A lysine in the last helix of the target, a PilT domain protein from Selenomonas, is the landmark of this binding site. Around it lie polar helix residues, a hydrophobic patch with two phenylalanines, and a loop bearing an aspartate. The binder is a nanobody.

Target sequence: MMRILLDTNLLLDYLTEREPFYQAAYRIVLGCKNRDYEGIVAAHSIVDMFYILRKHFTNSERRKLLLAFFEILQVEAVDGEKLCTALKNGMFADFEDCLQVECAKSAAADFIITRNAKDYALSDVPILSPEQFVEKFGG

Starting nanobody: EVQLVESGGGLVQPGGSLTLSCAASGFTSDIIYTAWYRQAPGKKRELVAFITNVGRKNYMDSVKGRFTISRDNAKNSVYLQMNSLRAEDTAVYYCAAGLENSVGNSWGQGTLVTVSS

The two are predicted to dock like this:
């Protein structure tokens, strides 16, 4: 079964229904629910989303929404080895994105799905935008 | 732009084997994965297997353990080794390539595989 890591922004686009990105994000999350492929989220994305979503939802609402992802997605742990590896990688401009790549590798993801491909230029894991993924695999 | 040519389809008995080939030409350095799809009469086209530019392989559940995808970079070719073939594997098999700068796949014309007594 195909395994895809969904970055933080994709899931935020889904939860906040942010146009023009919502339609592709919705179809991708629906495919994870339907087990057409295995969706993965890094544990630090859950923490980031809880903070960011305070602008859109109450504390109780955020807990409920994020808990629902545990039923749909594999949550990939962030351990000391991943953190250390990401901190040592000075060539990767954004530490959190580097940590996404380490999580993708550890979870054996085939692709990282992100609308910010430039931020992942040094990724060992192939990158697709949400729209590319839907068009290439979303049938 | 990439052009894909499939070959190796044919008639085979149940339990038999075939090797499909997909030869790529054009801007092959932009390929991030190559995939095999199949379409049986009256059914939707379905993903069978793919191989990424970093060598990760993936298979649909019903072919896992029977089919093997592989790549020869020197020949710009991707292969699907199909073993223990069943009647349900009868379909037109299509090669597809995902390019980093395109939204959709580039497609070959397909090769017919028939599994029948």
């Amino acid at each position: 079964m195909m395994r895809i890591l969904l970055d933080t922004n994709l899931l935020l686009d889904y939860l906040t229904e942010r146009e023009p990105f919502y339609q592709a994000a919705y179809r991708i999350v629906l495919g994870c629910k339907n087990r057409d492929y295995e969706g993965i989220v890094a544990a630090h994305s859950i923490v980031d989303m809880f903070y960011i979503l305070r602008k859109h939802f109450t504390n109780s609402e955020r807990r409920k929404l994020l808990l629902a992802f545990f039923e749909i997605l594999q949550v990939e742990a962030v351990d000391g080895e991943k953190l250390c590896t990401a901190l040592k990688n000075g060539m990767f401009a954004d530490f959190e994105d580097c940590l996404q790549v380490e999580c993708a590798k550890s979870a054996a993801a085939d692709f990282i799905i992100t609308r910010n491909a430039k931020d992942y230029a040094l990724s060992d894991v192939p990158i697709l935008s949400p729209e590319q993924f839907v068009e290439k695999f979303g049938g | 732009e990439v052009q894909l040519v499939e070959s190796g389809g044919g008639l085979v008995q149940p339990g038999g084997s075939l090797t499909l080939s997909c030869a790529a030409s054009g801007f092959t350095s932009d390929i991030i994965y190559t995939a095999w799809y199949r379409q049986a009469p009256g059914k939707k086209r379905e993903l069978v297997a793919f191989i990424t530019n970093v060598g990760r392989k993936n298979y649909m559940d019903s072919v896992k353990g029977r089919f093997t995808i592989s790549r020869d970079n020197a020949k710009n070719s991707v292969y699907l080794q199909m073993n223990s073939l069943r009647a349900e594997d009868t379909a037109v098999y299509y090669c597809a390539a995902g390019l980093e700068n395109s939204v959709g796949n580039s497609w070959g014309q397909g090769t017919l595989v028939t599994v029948s007594s």

Every structure here, and every verdict on whether binding rises, falls or holds, is computed rather than measured. Residues are numbered sequentially along each chain, not by an antibody scheme. Each mutant is made from, and compared with, the best design so far, called the template.

## Position 98

Judge the Gly98 to Glu mutant: does predicted binding drop?

Yes, it drops steeply. In the template, this CDR3 glycine just grazes the target's Lys136, and with glutamate the nanobody can no longer be placed with confidence. There may be no room for a long, charged side chain, even near a lysine.

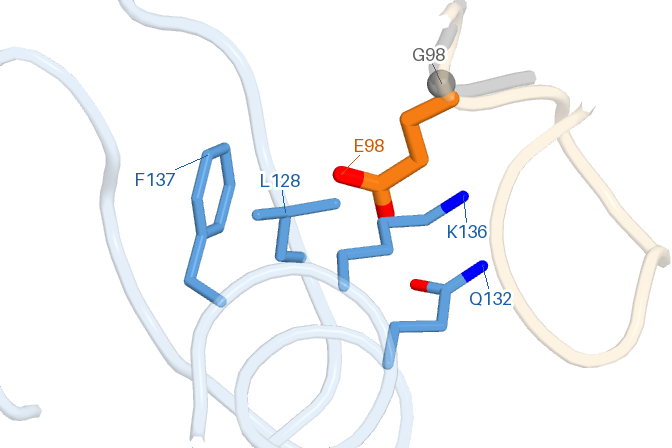
Gly98 to Glu is laid onto the template's pose, with the old residue gray, the new one orange, and target Leu128, Gln132, Lys136 and Phe137 blue. Here and below, any dashes link polar atoms that lie close in one sampled model; a bond that most other predictions lack is treated as absent in the text.

## Position 100

What's the likely effect of Glu100 to Val?

The prediction is a gain in binding. Both versions of this CDR3 residue hydrogen-bond through the backbone to target Gln132, so the contacts do not explain the gain. Shedding a negative charge near a helix carrying glutamates may help. This mutant becomes the template.

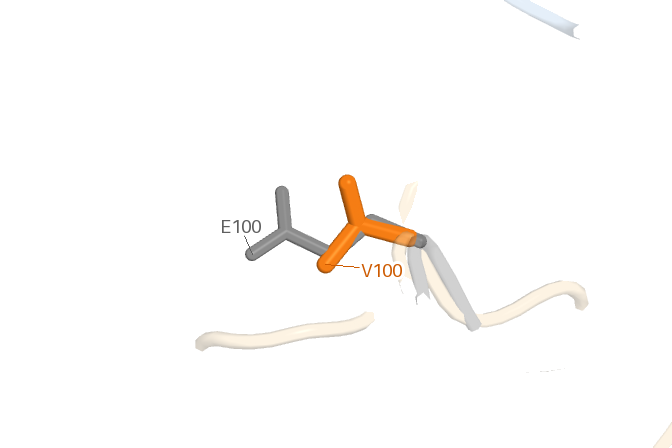
Glu100 to Val is shown, with no target residue near enough to draw.

## Position 99

If Leu99 to Ser were adopted, would it be worth keeping for binding purposes?

Not especially; predicted binding barely changes. Serine keeps leucine's backbone hydrogen bond to target Lys136, and the binder's Ser102 gains another bond to that lysine. The backbone seems to matter more here than the side chain. The template keeps Leu99.

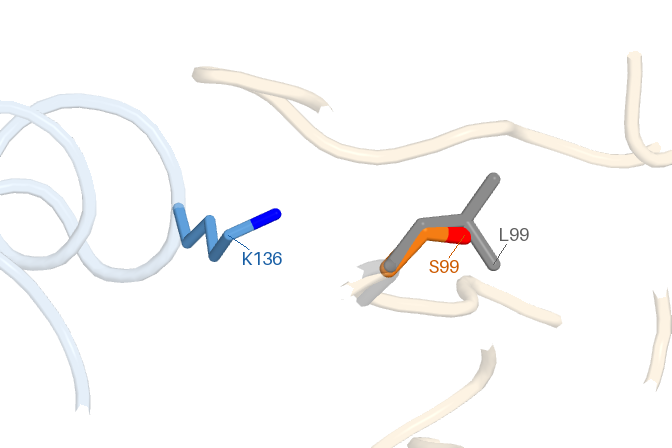
Leu99 to Ser is shown beside target Lys136.

## Position 98 again

Is the Gly98 to Ser mutant worth synthesizing if the goal is tighter binding?

No, it is predicted to bind far worse. Glycine's light touch on target Lys136 again gives way to a complex that cannot be modelled reliably. Since small, neutral serine fares like glutamate, the position probably needs glycine's minimal size or backbone freedom.

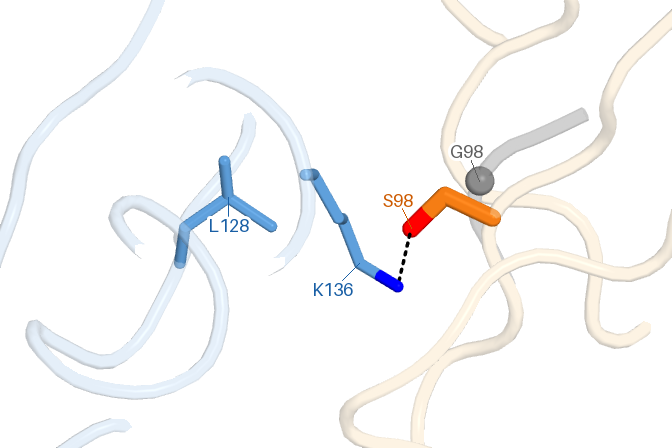
Gly98 to Ser is shown with target Leu128 and Lys136.

## Position 32

Consider Ile32 to Ala. Does it raise, lower, or preserve binding?

It lowers predicted binding sharply. In the template, this CDR1 isoleucine rests against Pro126 in a target loop, whereas the alanine mutant finds no convincing placement. A methyl group may be too short to cover this hydrophobic part of the site.

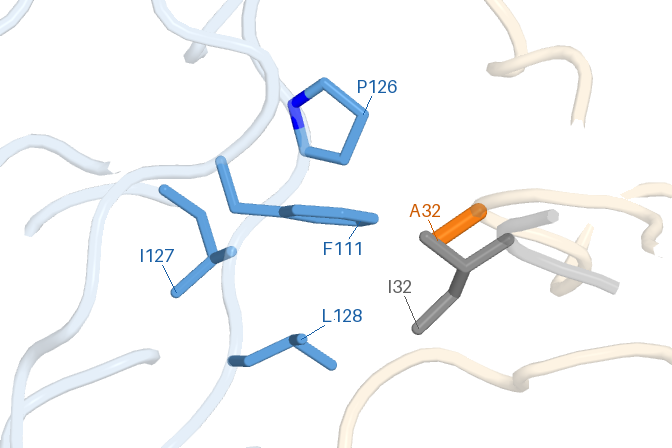
Ile32 to Ala is shown with target Phe111, Pro126, Ile127 and Leu128.

## Position 105

Does Asn105 to Leu improve binding to the target?

No, it makes computed binding much worse. The CDR3 asparagine lies against target Lys136 and hydrogen-bonds to its backbone. Leucine keeps the packing but has no amide for the bond, which is the likely cause.

New contacts elsewhere do not compensate: binder Phe50 meets target Phe137, and binder Val103 leans on target Gln132 and makes a backbone hydrogen bond to Lys136.

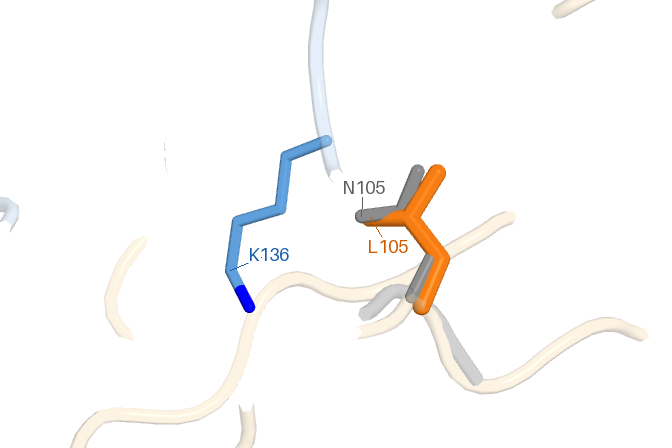
Asn105 to Leu is shown beside target Lys136.

## Position 103

Judge the Val103 to Leu mutant: does predicted binding drop?

No, it climbs. Valine in CDR3 packs against only Glu135 of the target helix, while leucine also reaches Glu131 and Gln132. The longer side chain plausibly covers more of the carbon stems of these polar residues. Leu103 joins Val100 in the template.

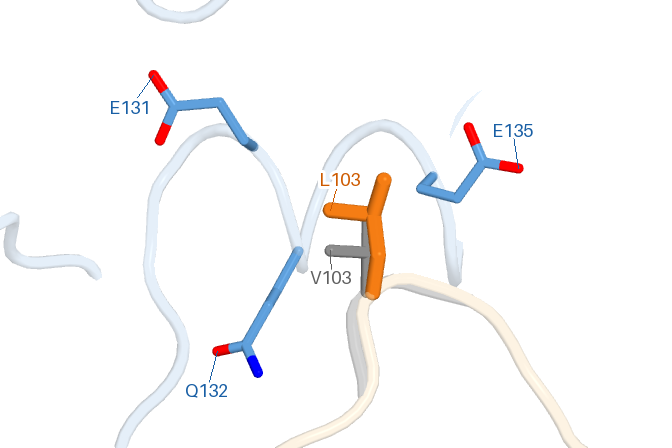
Val103 to Leu is shown with target Glu131, Gln132 and Glu135.

## Positions 34, 57, 59 and 102

What's the likely effect of combining Thr34 to Ile, Lys57 to Thr, Tyr59 to Asp and Ser102 to Glu?

Predicted binding rises. Positions 34 in CDR1 and 57 in CDR2 make no lasting target contact before or after. Position 59 in CDR2 still brushes target Met1, and position 102 in CDR3 keeps its backbone hydrogen bonds to target Gln132 and Lys136. Binder Ile32 loses its packing against target Leu128.

These contacts do not account for the gain, and no single edit can claim it. All four enter the template.

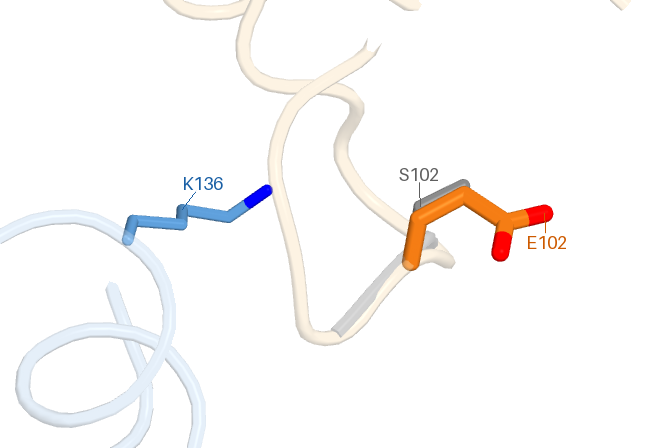
Ser102 to Glu is shown beside target Lys136.

## Position 101

If Asn101 to Tyr were adopted, would it be worth keeping?

Not especially; modelled binding stays about level. Asparagine and tyrosine both only skim target Gln132, so the ring apparently finds little to hold from this CDR3 position. Asn101 stays.

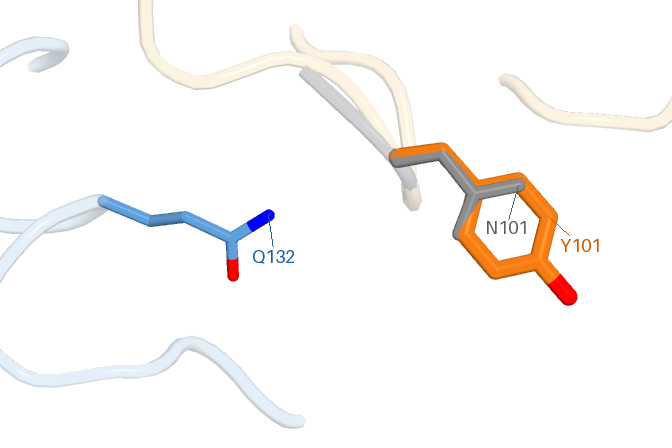
Asn101 to Tyr is shown beside target Gln132.

## Position 52

Is the Thr52 to Trp mutant worth synthesizing for tighter binding?

No, it is expected to bind far worse. The CDR2 threonine nestles against target Phe111 and Pro126. Tryptophan keeps Pro126 and reaches Ala109, Asp110 and Val125, but leaves Phe111.

Its neighbours also suffer: binder Val54 comes off target Pro126, and binder Arg56 stops packing against target Ala108 and Asp110. The bulky ring seems to spoil the fit of the surrounding loop.

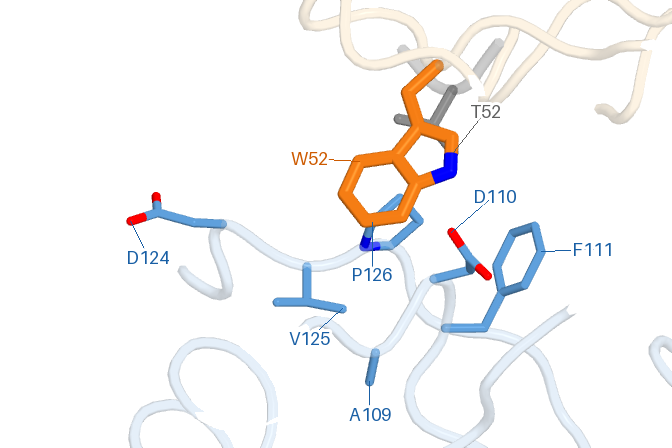
Thr52 to Trp is shown with target Ala109, Asp110, Phe111, Asp124, Val125 and Pro126.

## Position 50

Consider Phe50 to Met. Does it raise, lower, or preserve binding?

It lowers predicted binding. The CDR2 phenylalanine spans target Met2, Asp110 and Phe111. Methionine keeps Phe111 and picks up Phe137, but gives up the other two. Binder Thr52 also loses target Phe111, although binder Ile32 regains target Leu128. A broad, rigid ring probably fills this space better than a flexible chain.

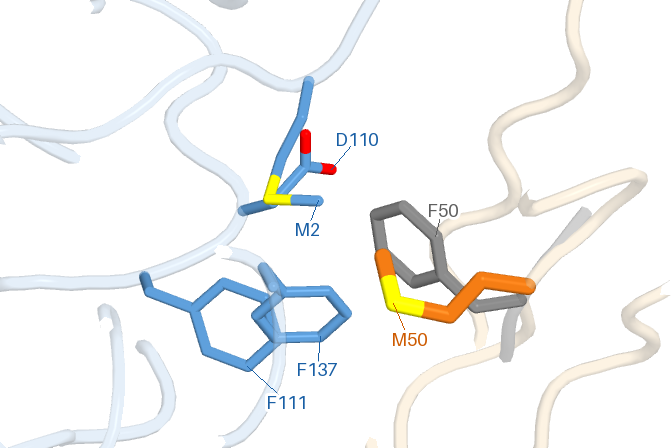
Phe50 to Met is shown with target Met2, Asp110, Phe111 and Phe137.

## Position 32 again

Does Ile32 to Leu improve binding to the target?

No, it is predicted to be roughly neutral. In the current template, isoleucine makes only glancing contact with target Phe111, Pro126, Ile127 and Leu128. Leucine grazes the last three, and binder Val54 loses its packing against Pro126. Taken with the alanine mutant, this suggests that hydrophobic bulk matters more than exact branching. Ile32 stays.

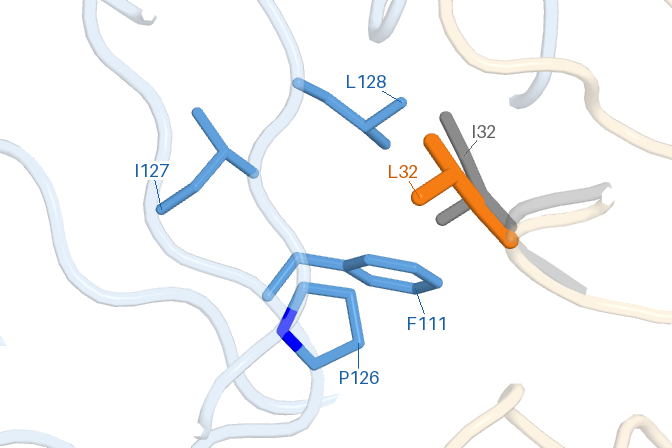
Ile32 to Leu is shown with target Phe111, Pro126, Ile127 and Leu128.

## Position 59

Judge the Asp59 to Asn mutant: does predicted binding drop?

No, it holds steady. Either residue only brushes target Met1, so the negative charge at this peripheral position appears dispensable. The template keeps Asp59.

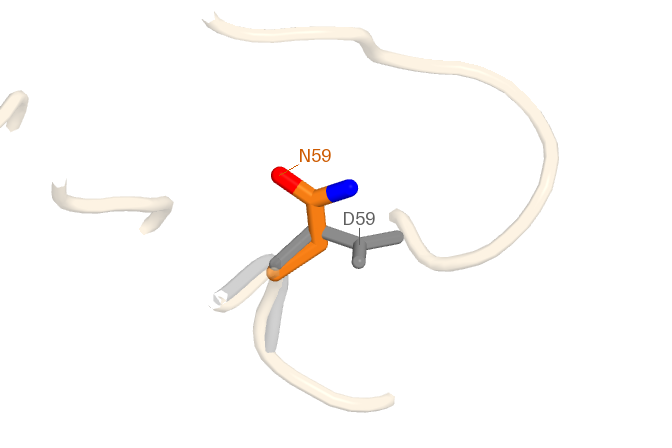
Asp59 to Asn is shown, with no target residue near enough to draw.

## Position 103 again

What's the likely effect of Leu103 to Tyr?

A loss in binding is predicted. Tyrosine lies against the same target residues, Glu131, Gln132 and Glu135, so the contacts leave the loss unexplained. With leucine ahead of both valine and tyrosine, this helix face may prefer an aliphatic side chain of intermediate size.

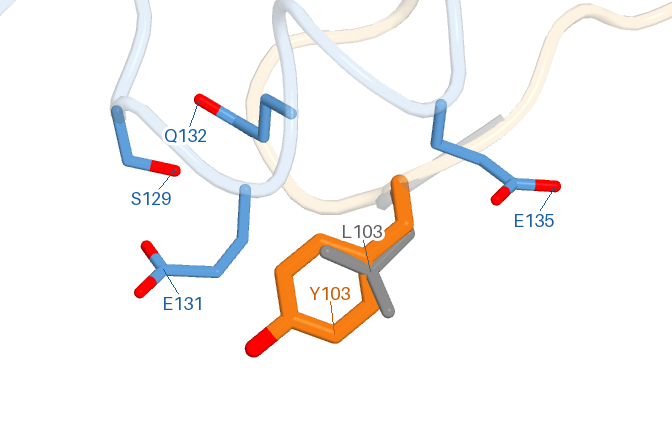
Leu103 to Tyr is shown with target Ser129, Glu131, Gln132 and Glu135.

## Position 102

If Glu102 to Ser were adopted, would it be worth keeping?

Not especially; computed binding hardly moves. The restored serine makes the same backbone hydrogen bonds to target Gln132 and Lys136. This reversal suggests that the gain from the four combined edits does not depend on glutamate here. The template keeps Glu102.

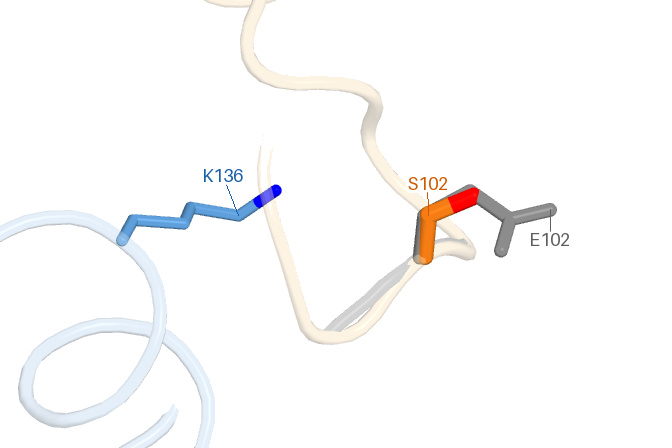
Glu102 to Ser is shown beside target Lys136.

## What the target wants

The best design carries Thr34 to Ile, Lys57 to Thr, Tyr59 to Asp, Glu100 to Val, Ser102 to Glu and Val103 to Leu. It is predicted to bind far better than the starting nanobody, with a confidently modelled interface.

Final sequence: EVQLVESGGGLVQPGGSLTLSCAASGFTSDIIYIAWYRQAPGKKRELVAFITNVGRTNDMDSVKGRFTISRDNAKNSVYLQMNSLRAEDTAVYYCAAGLVNELGNSWGQGTLVTVSS

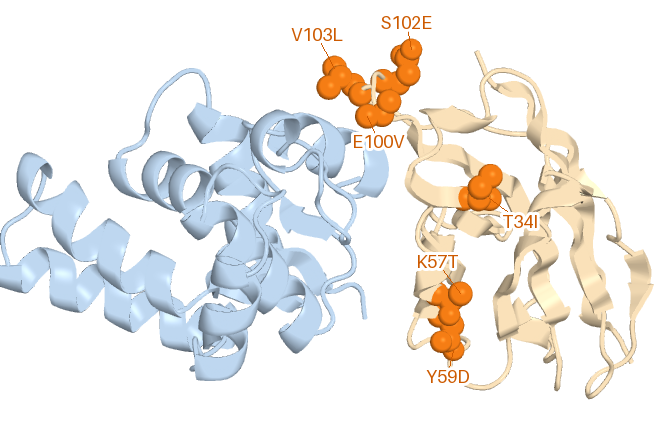
The whole final complex shows the target in pale blue, the binder in pale orange, and side chains that differ from the start as orange spheres.

The predictions favor a CDR3 that holds target Gln132 and Lys136 through backbone hydrogen bonds from positions 99, 100, 102 and 104. In that loop they prefer glycine at 98, valine over glutamate at 100, leucine at 103 and a hydrogen-bonding asparagine at 105. Around target Phe111 and Pro126, they favor a binder with an aromatic ring at 50, a compact residue at 52 and a sizeable aliphatic side chain at 32.

Other modelled contacts persist but are untested by edits. Binder Tyr33, Leu47 and Val54 cover the hydrophobic patch, Tyr37 bonds to the backbone of target Lys136, and binder Arg56 and Asn58 engage target Asp110 through a salt bridge and a hydrogen bond, respectively.

The predictions argue against adding a side chain at 98, trimming 32 to alanine, placing large rings at 52 or 103, and giving up the ring at 50 or the amide at 105.